# A helical minibinder against an HTH arsR-type domain-containing protein

The starting design was an 82-residue minibinder that lay against its target, an HTH arsR-type domain-containing protein, by way of its third and fourth helices and the loop between them.

Target sequence: MSSKAGVRAEQTHATGQAAAAGEASRRAFAAAQRPVPDGAPEPLPEPARAALRLETVMGALSDPLRMHIVRTLLLESEAFDHTCGWFGLDRPKSSLTHHFRALRDAGLIRQRQYGLERRSHVRVDDLEARFPGLLALVADWRE

Starting binder sequence: SLDEERKEEIKALLKKVNLEDEEEIDEFVEKVLGIFGVESEKIKEEDRKKMREAVKYFDEVGDDEEDLNIIANYLMEIVKAN

The two are predicted to dock like this:
């Protein structure tokens, strides 16, 4: 399976191409990232883009279930955000809540509270700005 | 403010309810109605159900301050609409 990060790379000078490859990777995930719907509640507390740290993000992704959650959002999302139930995971909800909270605290996902329903999406723009190519690596991961 | 005091009271009650005891959950709902002076027979059954569901949601999300505020605000909005 070809990497989305590498699919649109073009032959040019290496330094200029690193920036272009990062933008191409962001295009693939930006096309999956939809505008905020009218009436959506404000996001739950999360770290600002400038506060994102690579070691914190990597720590959150070191758990196979959290890796799967992020990959699923990147590859299969057809809506703006999704409930925990959308993932179809065979785990207790309280356990899943802790995993989603860890992803939010690391800055990998953004969450909103619609009444008693919490929905999540990947912070594609922020993560591509701070760590170009990281999400492509996650999306292309093969077990 | 009065709403902030009511919210803190609801959160304190949430921390004490035994989530495995349906009678305590029903008593909690009645206590929240009492905080707002709403008579039990005046609340729609649909809304009473939503209040019971909110208590059970608390078990699912844990007891941190963020979740307590979300649940308390949700309960307050239901009661104020009645």
């Amino acid at each position: 399976m070809s990497s989305k990060a590498g699919v649109r790379a073009e032959q040019t000078h290496a330094t200029g191409q690193a920036a272009a490859a990062g933008e191409a990777s962001r295009r693939a995930f930006a096309a999956a990232q939809r505008p905020v719907p009218d009436g959506a509640p404000e996001p739950l507390p999360e770290p600002a883009r400038a506060a994102l740290r690579l070691e914190t993000v990597m720590g959150a992704l070191s758990d196979p279930l959290r890796m799967h959650i992020v990959r699923t959002l990147l590859l299969e999302s057809e809506a703006f955000d999704h409930t925990c139930g959308w993932f179809g995971l065979d785990r207790p909800k309280s356990s899943l809540t802790h995993h989603f909270r860890a992803l939010r605290d690391a800055g990998l996902i953004r969450q909103r509270q619609y009444g008693l329903e919490r929905r999540s999406h990947v912070r594609v723009d922020d993560l591509e700005a701070r760590f170009p190519g990281l999400l492509a690596l996650v999306a292309d991961w093969r077990e | 403010s009065l709403d902030e005091e009511r919210k803190e009271e609801i959160k304190a009650l949430l921390k004490k309810v035994n989530l495995e005891d349906e009678e305590e959950i029903d008593e909690f709902v009645e206590k929240v109605l009492g905080i707002f002076g709403v008579e039990s027979e005046k609340i729609k059954e649909e809304d009473r159900k939503k209040m019971r569901e909110a208590v059970k949601y608390f078990d699912e999300v844990g007891d941190d301050e963020e979740d307590l505020n979300i649940i308390a605000n949700y309960l307050m909005e239901i009661v104020k609409a009645n």

Much of the interface paired binder acids with target bases. Binder E60, in helix 3, formed a salt bridge with target K93, and D64, in the loop, formed one with R101. In helix 4, E66 paired with target R101 and R104, and D67 with R118. Nearby, binder Y57, I70 and Y74 gathered around a stretch of target strand and loop bearing Q113, G115 and L116.

All structures and outcomes described here were computed, and none has been tested by experiment. Each mutant was compared with the parent sequence, meaning the best design up to that point.

## 1. Y57H + V61E + E66Q

Binder Y57 hydrogen-bonded to target Q113 and lay against L116, V61 grazed target T97, and E66 paired with target R101 and R104. With all three replaced, the modelled interaction got far weaker, and the parent sequence stood. The mutant could not be placed reliably on the target. Glutamine keeps the shape of glutamate without its charge, so lost attraction to the arginines was a plausible cause, although the mutations could not be judged separately.

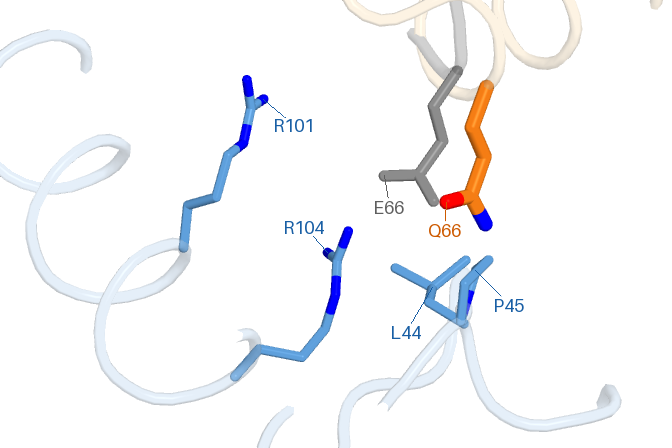
Binder mutation E66Q, with the old side chain in gray, the new one in orange, and target L44, P45, R101 and R104 in blue. Only one of the repeated predictions is pictured each time, with dashes for its possible hydrogen bonds; the text goes by what most predictions agree on, which may be fewer bonds.

## 2. Y57V

Valine replaced the helix 3 tyrosine that reached target Q113 and L116. This mutant was predicted to bind worse and was not kept. Its position on the target was uncertain. Valine is short and has no hydroxyl, so it probably could neither hydrogen-bond to the glutamine nor cover the leucine as the ring had.

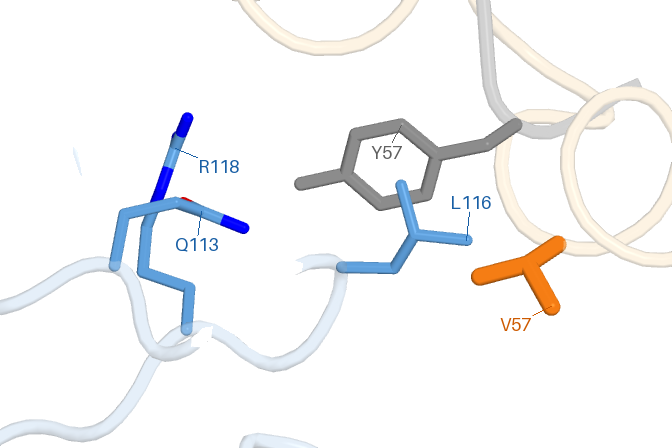
Binder mutation Y57V beside target Q113, L116 and R118.

## 3. K16E + V61K + Y74H

Binder K16, in helix 1, had no lasting contact with the target, while V61 skimmed target T97 and Y74 rested on target G115 and L116. Computed binding went down sharply, and the mutant was dropped. No dependable complex emerged. A lysine at 61 may have been repelled by this basic surface, and histidine may have covered the target loop less well than tyrosine.

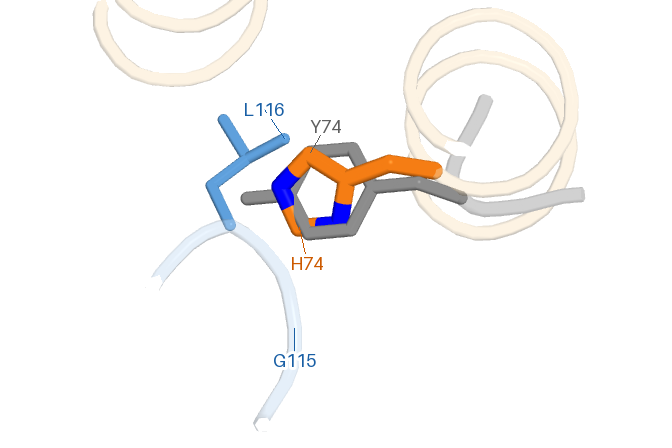
Binder mutation Y74H with target G115 and L116.

## 4. E53W + Y57W + E60N

These mutations all fell in helix 3, where E53 brushed target L116, Y57 engaged Q113 and L116, and E60 lay along K93 in a salt bridge. The mutant was predicted to bind far worse than the parent sequence, which was retained. Its contacts could not be read with confidence. The tryptophans might have crowded each other near L116, and asparagine offered the lysine no countercharge.

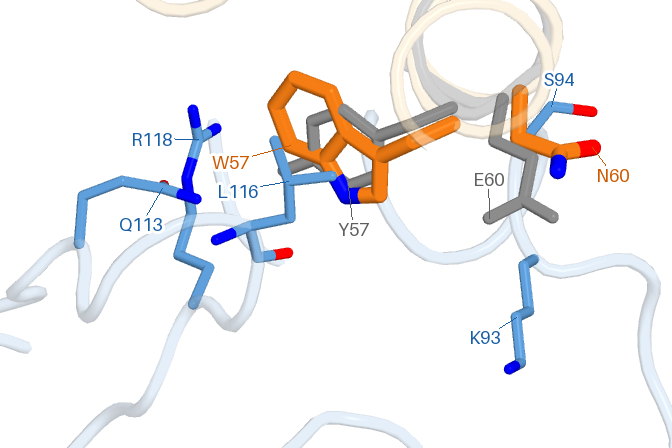
Binder mutations Y57W + E60N with target K93, S94, Q113, L116 and R118.

## 5. Y57I + V61T + E66D

This mutant altered the binder residues facing target Q113 and L116 (Y57), T97 (V61), and R101 and R104 (E66). A much weaker modelled interaction ruled it out, and no binding geometry was well defined. Aspartate preserves the charge at 66 but is shorter by a methylene group, which can matter to a salt bridge. Loss of the tyrosine or the added polarity at 61 could equally have contributed.

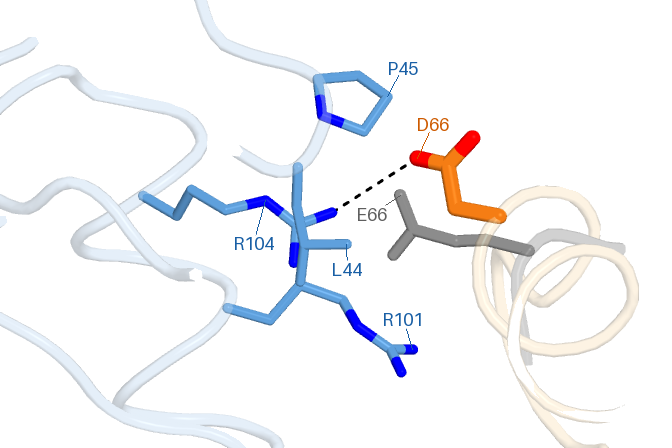
Binder mutation E66D near target L44, P45, R101 and R104.

## 6. E23K

The charge was reversed at binder E23, a helix 2 residue with no regular partner on the target. Computed binding stayed about level, and the parent sequence was left as it was. The lysine found no partner either, which suggested that this site was too remote for its charge to count for much.

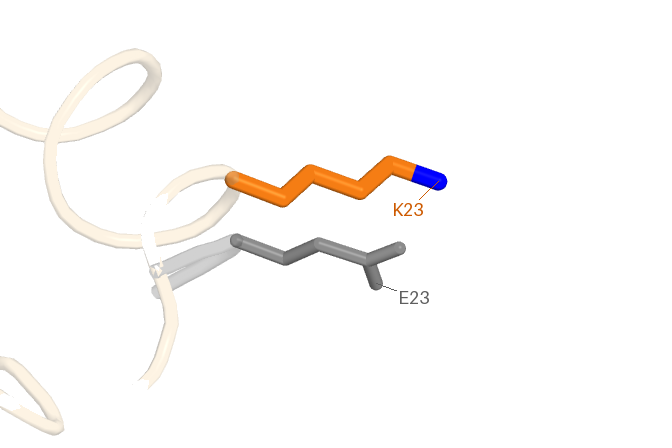
Binder mutation E23K, with no target residue close enough to be drawn.

## 7. V61T + E66T + I70T

Threonine replaced binder V61, at the edge of target T97; E66, the partner of target R101 and R104; and I70, which sat against target Q113. The modelled interaction weakened greatly, and the mutations were discarded. The binder had no trustworthy placement. Charge and nonpolar surface had been removed together, and threonine, a modest helix former, may also have unsettled helix 4.

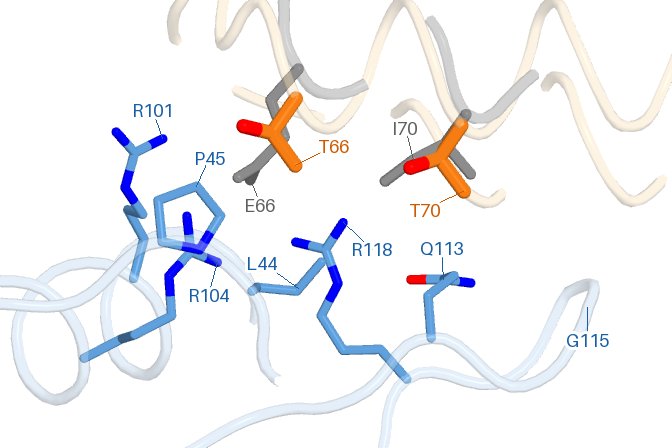
Binder mutations E66T + I70T among target L44, P45, R101, R104, Q113, G115 and R118.

## 8. E41S

Binder E41 lay in a loop and made no consistent contact with the target. With serine there, the design was predicted to bind about as well as before, and the mutation was not adopted. Serine also stayed clear of the target, so the interface presumably lost nothing.

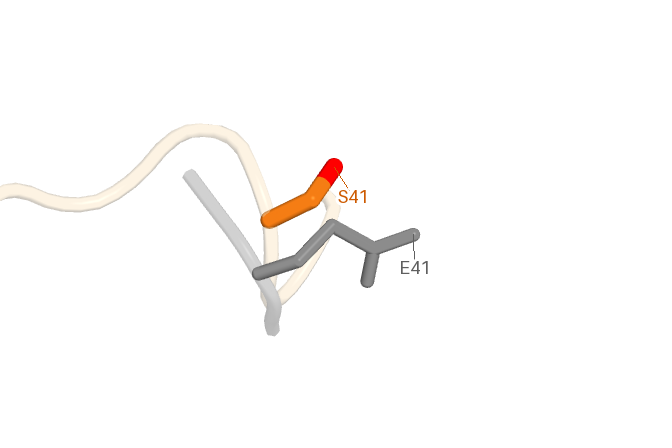
Binder mutation E41S, with no target residue within drawing range.

## 9. E53Y + E60Q + Y74V

In the parent sequence, E53 just reached target L116, E60 paired with target K93, and Y74 covered target G115 and L116. Replacing them sent computed binding far down, so the parent sequence remained. The model gave no secure arrangement of the chains. Glycine leaves a flat patch of backbone that suits an aromatic ring, and valine may have been too small to cover it, though the mutations at 53 and 60 could also have been responsible.

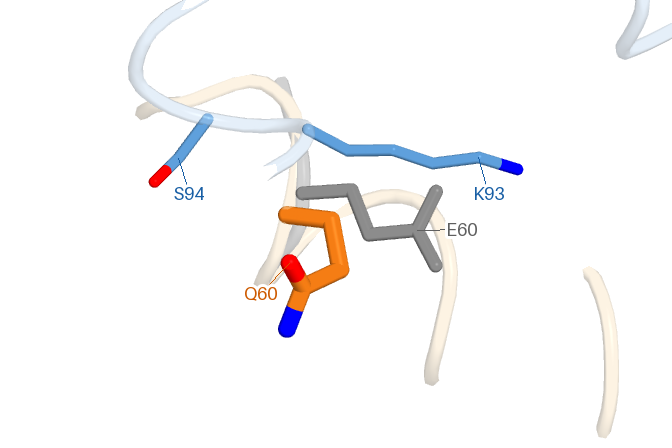
Binder mutation E60Q, with the mutant laid onto the pose of the parent sequence, beside target K93 and S94.

## 10. K16E + E23K + F58I

Binder K16, E23 and F58 lay in helices 1, 2 and 3, and none was in persistent contact with the target. The mutant was predicted to bind far better and became the parent sequence. The new side chains did not engage the target either, but the backbone of binder E60 gained a hydrogen bond to target T97.

Isoleucine at 58 may have changed how helix 3 settled against the rest of the binder, and so how it met the target. That remained an inference. E23K had made little difference alone, but neither K16E nor F58I was tested singly, and the gain belonged to the combination.

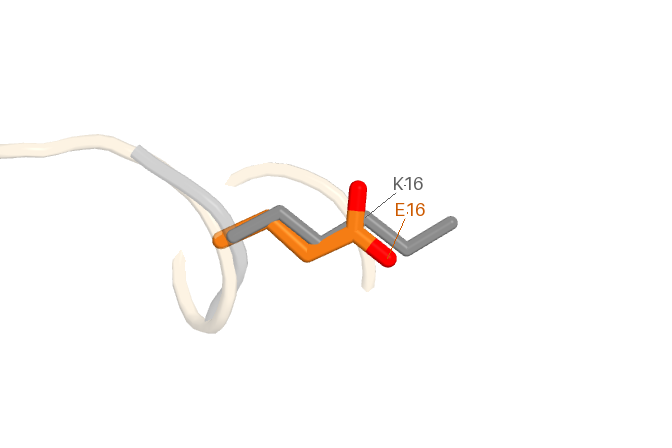
Binder mutation K16E, with no target residue near enough to appear.

## 11. A54G

In the new parent sequence, the methyl group of A54, in helix 3, pressed against target L116. Removing it made the modelled interaction stronger, and A54G was carried forward. Glycine kept only a glancing contact with the leucine, so the contacts alone did not explain the gain. Although glycine usually destabilizes a helix, the extra room may have let the target loop settle more comfortably beside binder Y57.

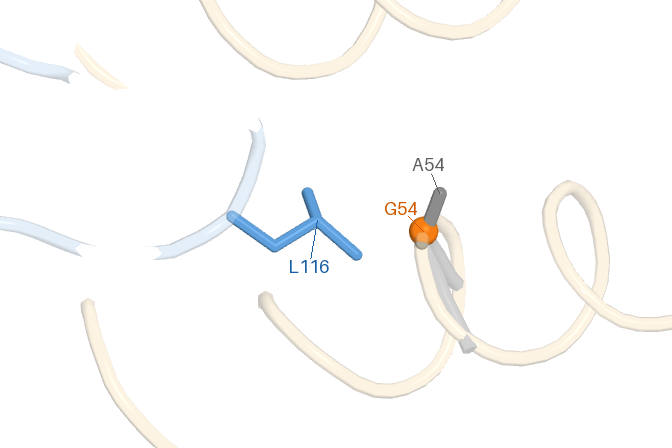
Binder mutation A54G next to target L116.

## 12. E66W

Tryptophan took the place of the helix 4 glutamate that bridged target R101 and R104. Computed binding fell steeply, and the mutant was set aside. It adopted no reliable orientation. This single mutation showed that position 66 mattered by itself, probably because the arginines favored a carboxylate, although the bulk of the indole may have added to the loss.

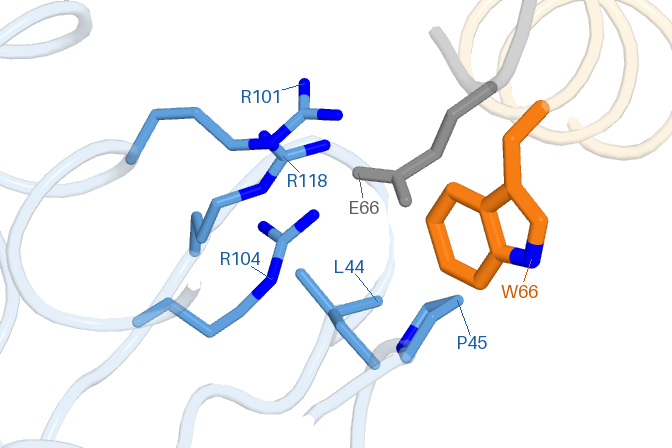
Binder mutation E66W with target L44, P45, R101, R104 and R118.

## 13. K49E

Binder K49 sat early in helix 3, without a stable contact on the target. Reversing its charge left the modelled interaction essentially unchanged, and the parent sequence kept its lysine. The glutamate was likewise unengaged. Extra negative charge apparently did little when no target base was there to pair with it.

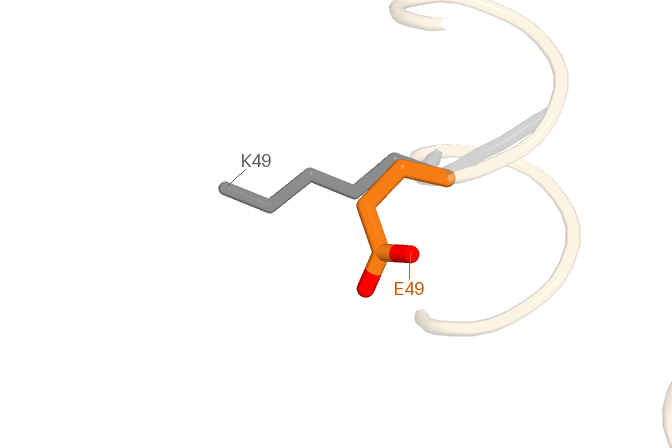
Binder mutation K49E, with no target residue close enough to show.

## 14. Y57F + V61I + E66T

By this stage binder Y57 lay against both target Q113 and L116 and still hydrogen-bonded to Q113. V61 now sat snugly on target T97, and E66 held R101 and R104. The triple mutant was predicted to bind much worse and went no further. Its docking was uncertain. Phenylalanine and isoleucine are conservative replacements, but the former lacks the hydrogen-bonding hydroxyl and the latter needs more room. Either might have compounded the loss of charge at 66.

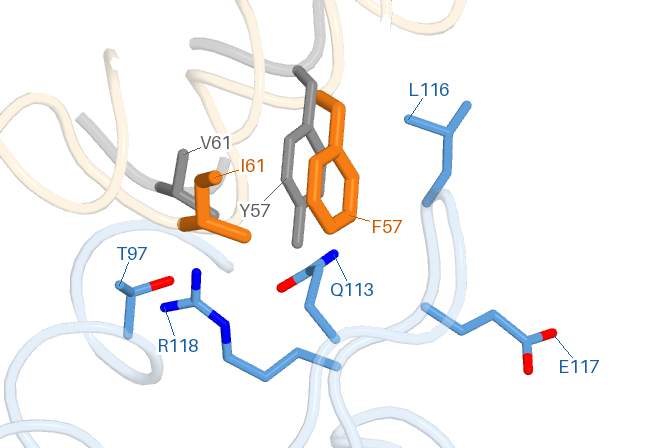
Binder mutations Y57F + V61I with target T97, Q113, L116, E117 and R118.

## 15. V61S

Serine was substituted for the helix 3 valine that nestled against target T97. The modelled interaction became far weaker, and valine was retained. No convincing complex was obtained. Serine is smaller and more polar, so the likely cost was a small nonpolar contact in the midst of the charged pairs.

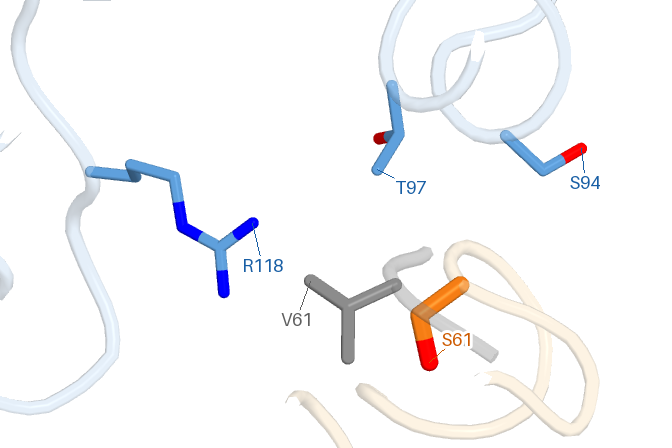
Binder mutation V61S near target S94, T97 and R118.

## 16. D64W

Binder D64, in the loop between helices 3 and 4, formed a salt bridge with target R101. Tryptophan there brought computed binding down a long way and was rejected. The indole lay against R101, but the salt bridge was gone, and binder Y57 lost its close packing with target Q113. Aromatic rings often associate well with arginine, yet here that contact seemed a poor substitute for an opposite charge.

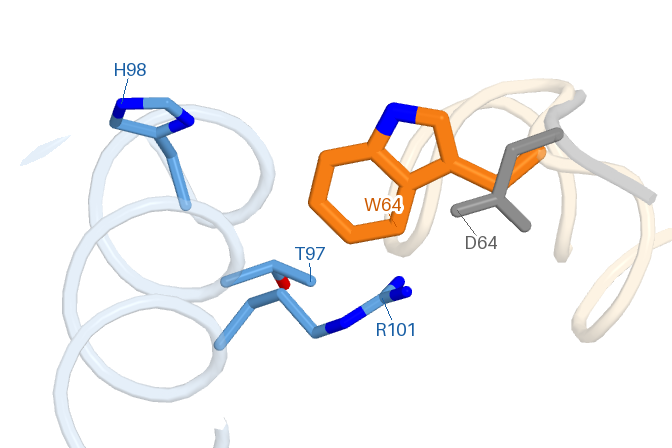
Binder mutation D64W beside target T97, H98 and R101.

## 17. D67W

This mutation put tryptophan in place of D67, the helix 4 partner of target R118. The design was predicted to bind far worse, leaving the parent sequence unchanged. Where the mutant sat could not be established. Loss of the salt bridge and crowding by the large ring were both reasonable explanations.

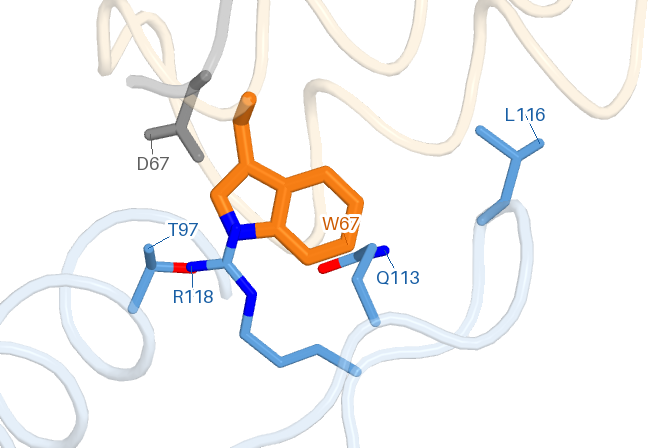
Binder mutation D67W with target T97, Q113, L116 and R118.

## 18. D59E + E66H + D67S

Binder D59 made slight contact with target S94, while E66 and D67 between them engaged target R101, R104 and R118. A large drop in computed binding followed, and none of the mutations was kept. The binding mode was unresolved. Removing neighboring acids from helix 4 probably left the arginines poorly matched, in keeping with mutants 12 and 17, while the effect of D59E could not be separated.

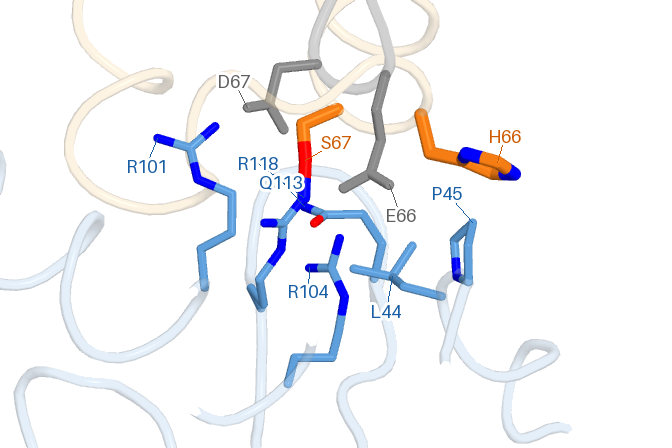
Binder mutations E66H + D67S among target L44, P45, R101, R104, Q113 and R118.

## 19. V61Y

Tyrosine replaced binder V61 at its seat on target T97. The modelled interaction got much weaker, and the parent sequence stood. The tyrosine hydrogen-bonded to target Q113 and to the backbone of L116, and leaned on R118. Meanwhile binder Y57 lost both its hydrogen bond and its packing with Q113. The new ring appeared to compete with Y57 for the same site, making its contacts at the expense of a more favorable arrangement.

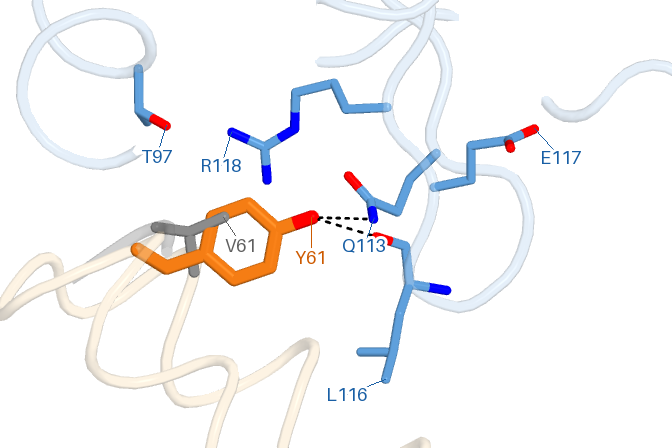
Binder mutation V61Y with target T97, Q113, L116, E117 and R118.

## The final design and what the target favored

The best design was mutant 11, which carried K16E + E23K + A54G + F58I. It was predicted to bind far better than the starting design, and its interface was modelled with confidence.

Final binder sequence: SLDEERKEEIKALLKEVNLEDEKEIDEFVEKVLGIFGVESEKIKEEDRKKMREGVKYIDEVGDDEEDLNIIANYLMEIVKAN

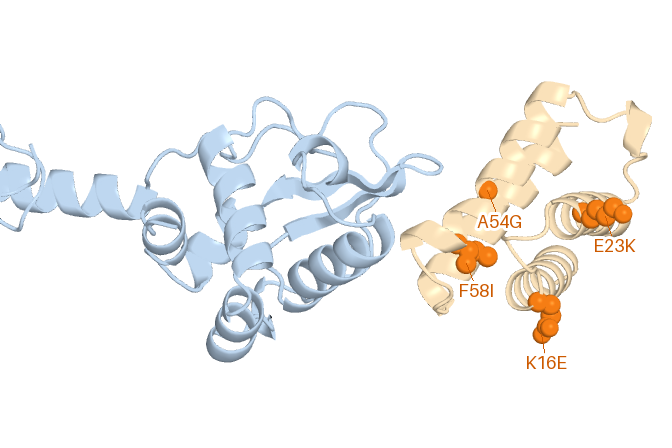
The whole final complex, with the target in pale blue, the binder in pale orange, and the side chains that differ from the start as orange spheres.

The predictions favored a binder that met the target's arginines with well-placed acids: D64 for R101, E66 for R101 and R104, and D67 for R118. Binder E60 lay along target K93, no longer in a salt bridge, and hydrogen-bonded to T97 through its backbone. Beside these, the favored design had a compact nonpolar valine at 61 against target T97, and a tyrosine at 57 whose ring and hydroxyl served Q113 and L116. Binder I70 on target Q113 and Y74 over G115 and L116 completed the surface, although they, like E60, were mutated only in combinations.

The computed gains came from outside these main contacts, through glycine at 54 and the combination K16E + E23K + F58I. Single changes of charge away from the interface made little difference. What the predictions disfavored was trading the interface acids for bulky or neutral residues, shortening the tyrosine at 57, or giving position 61 either a small polar side chain or a large aromatic one, even when the replacement made new contacts of its own.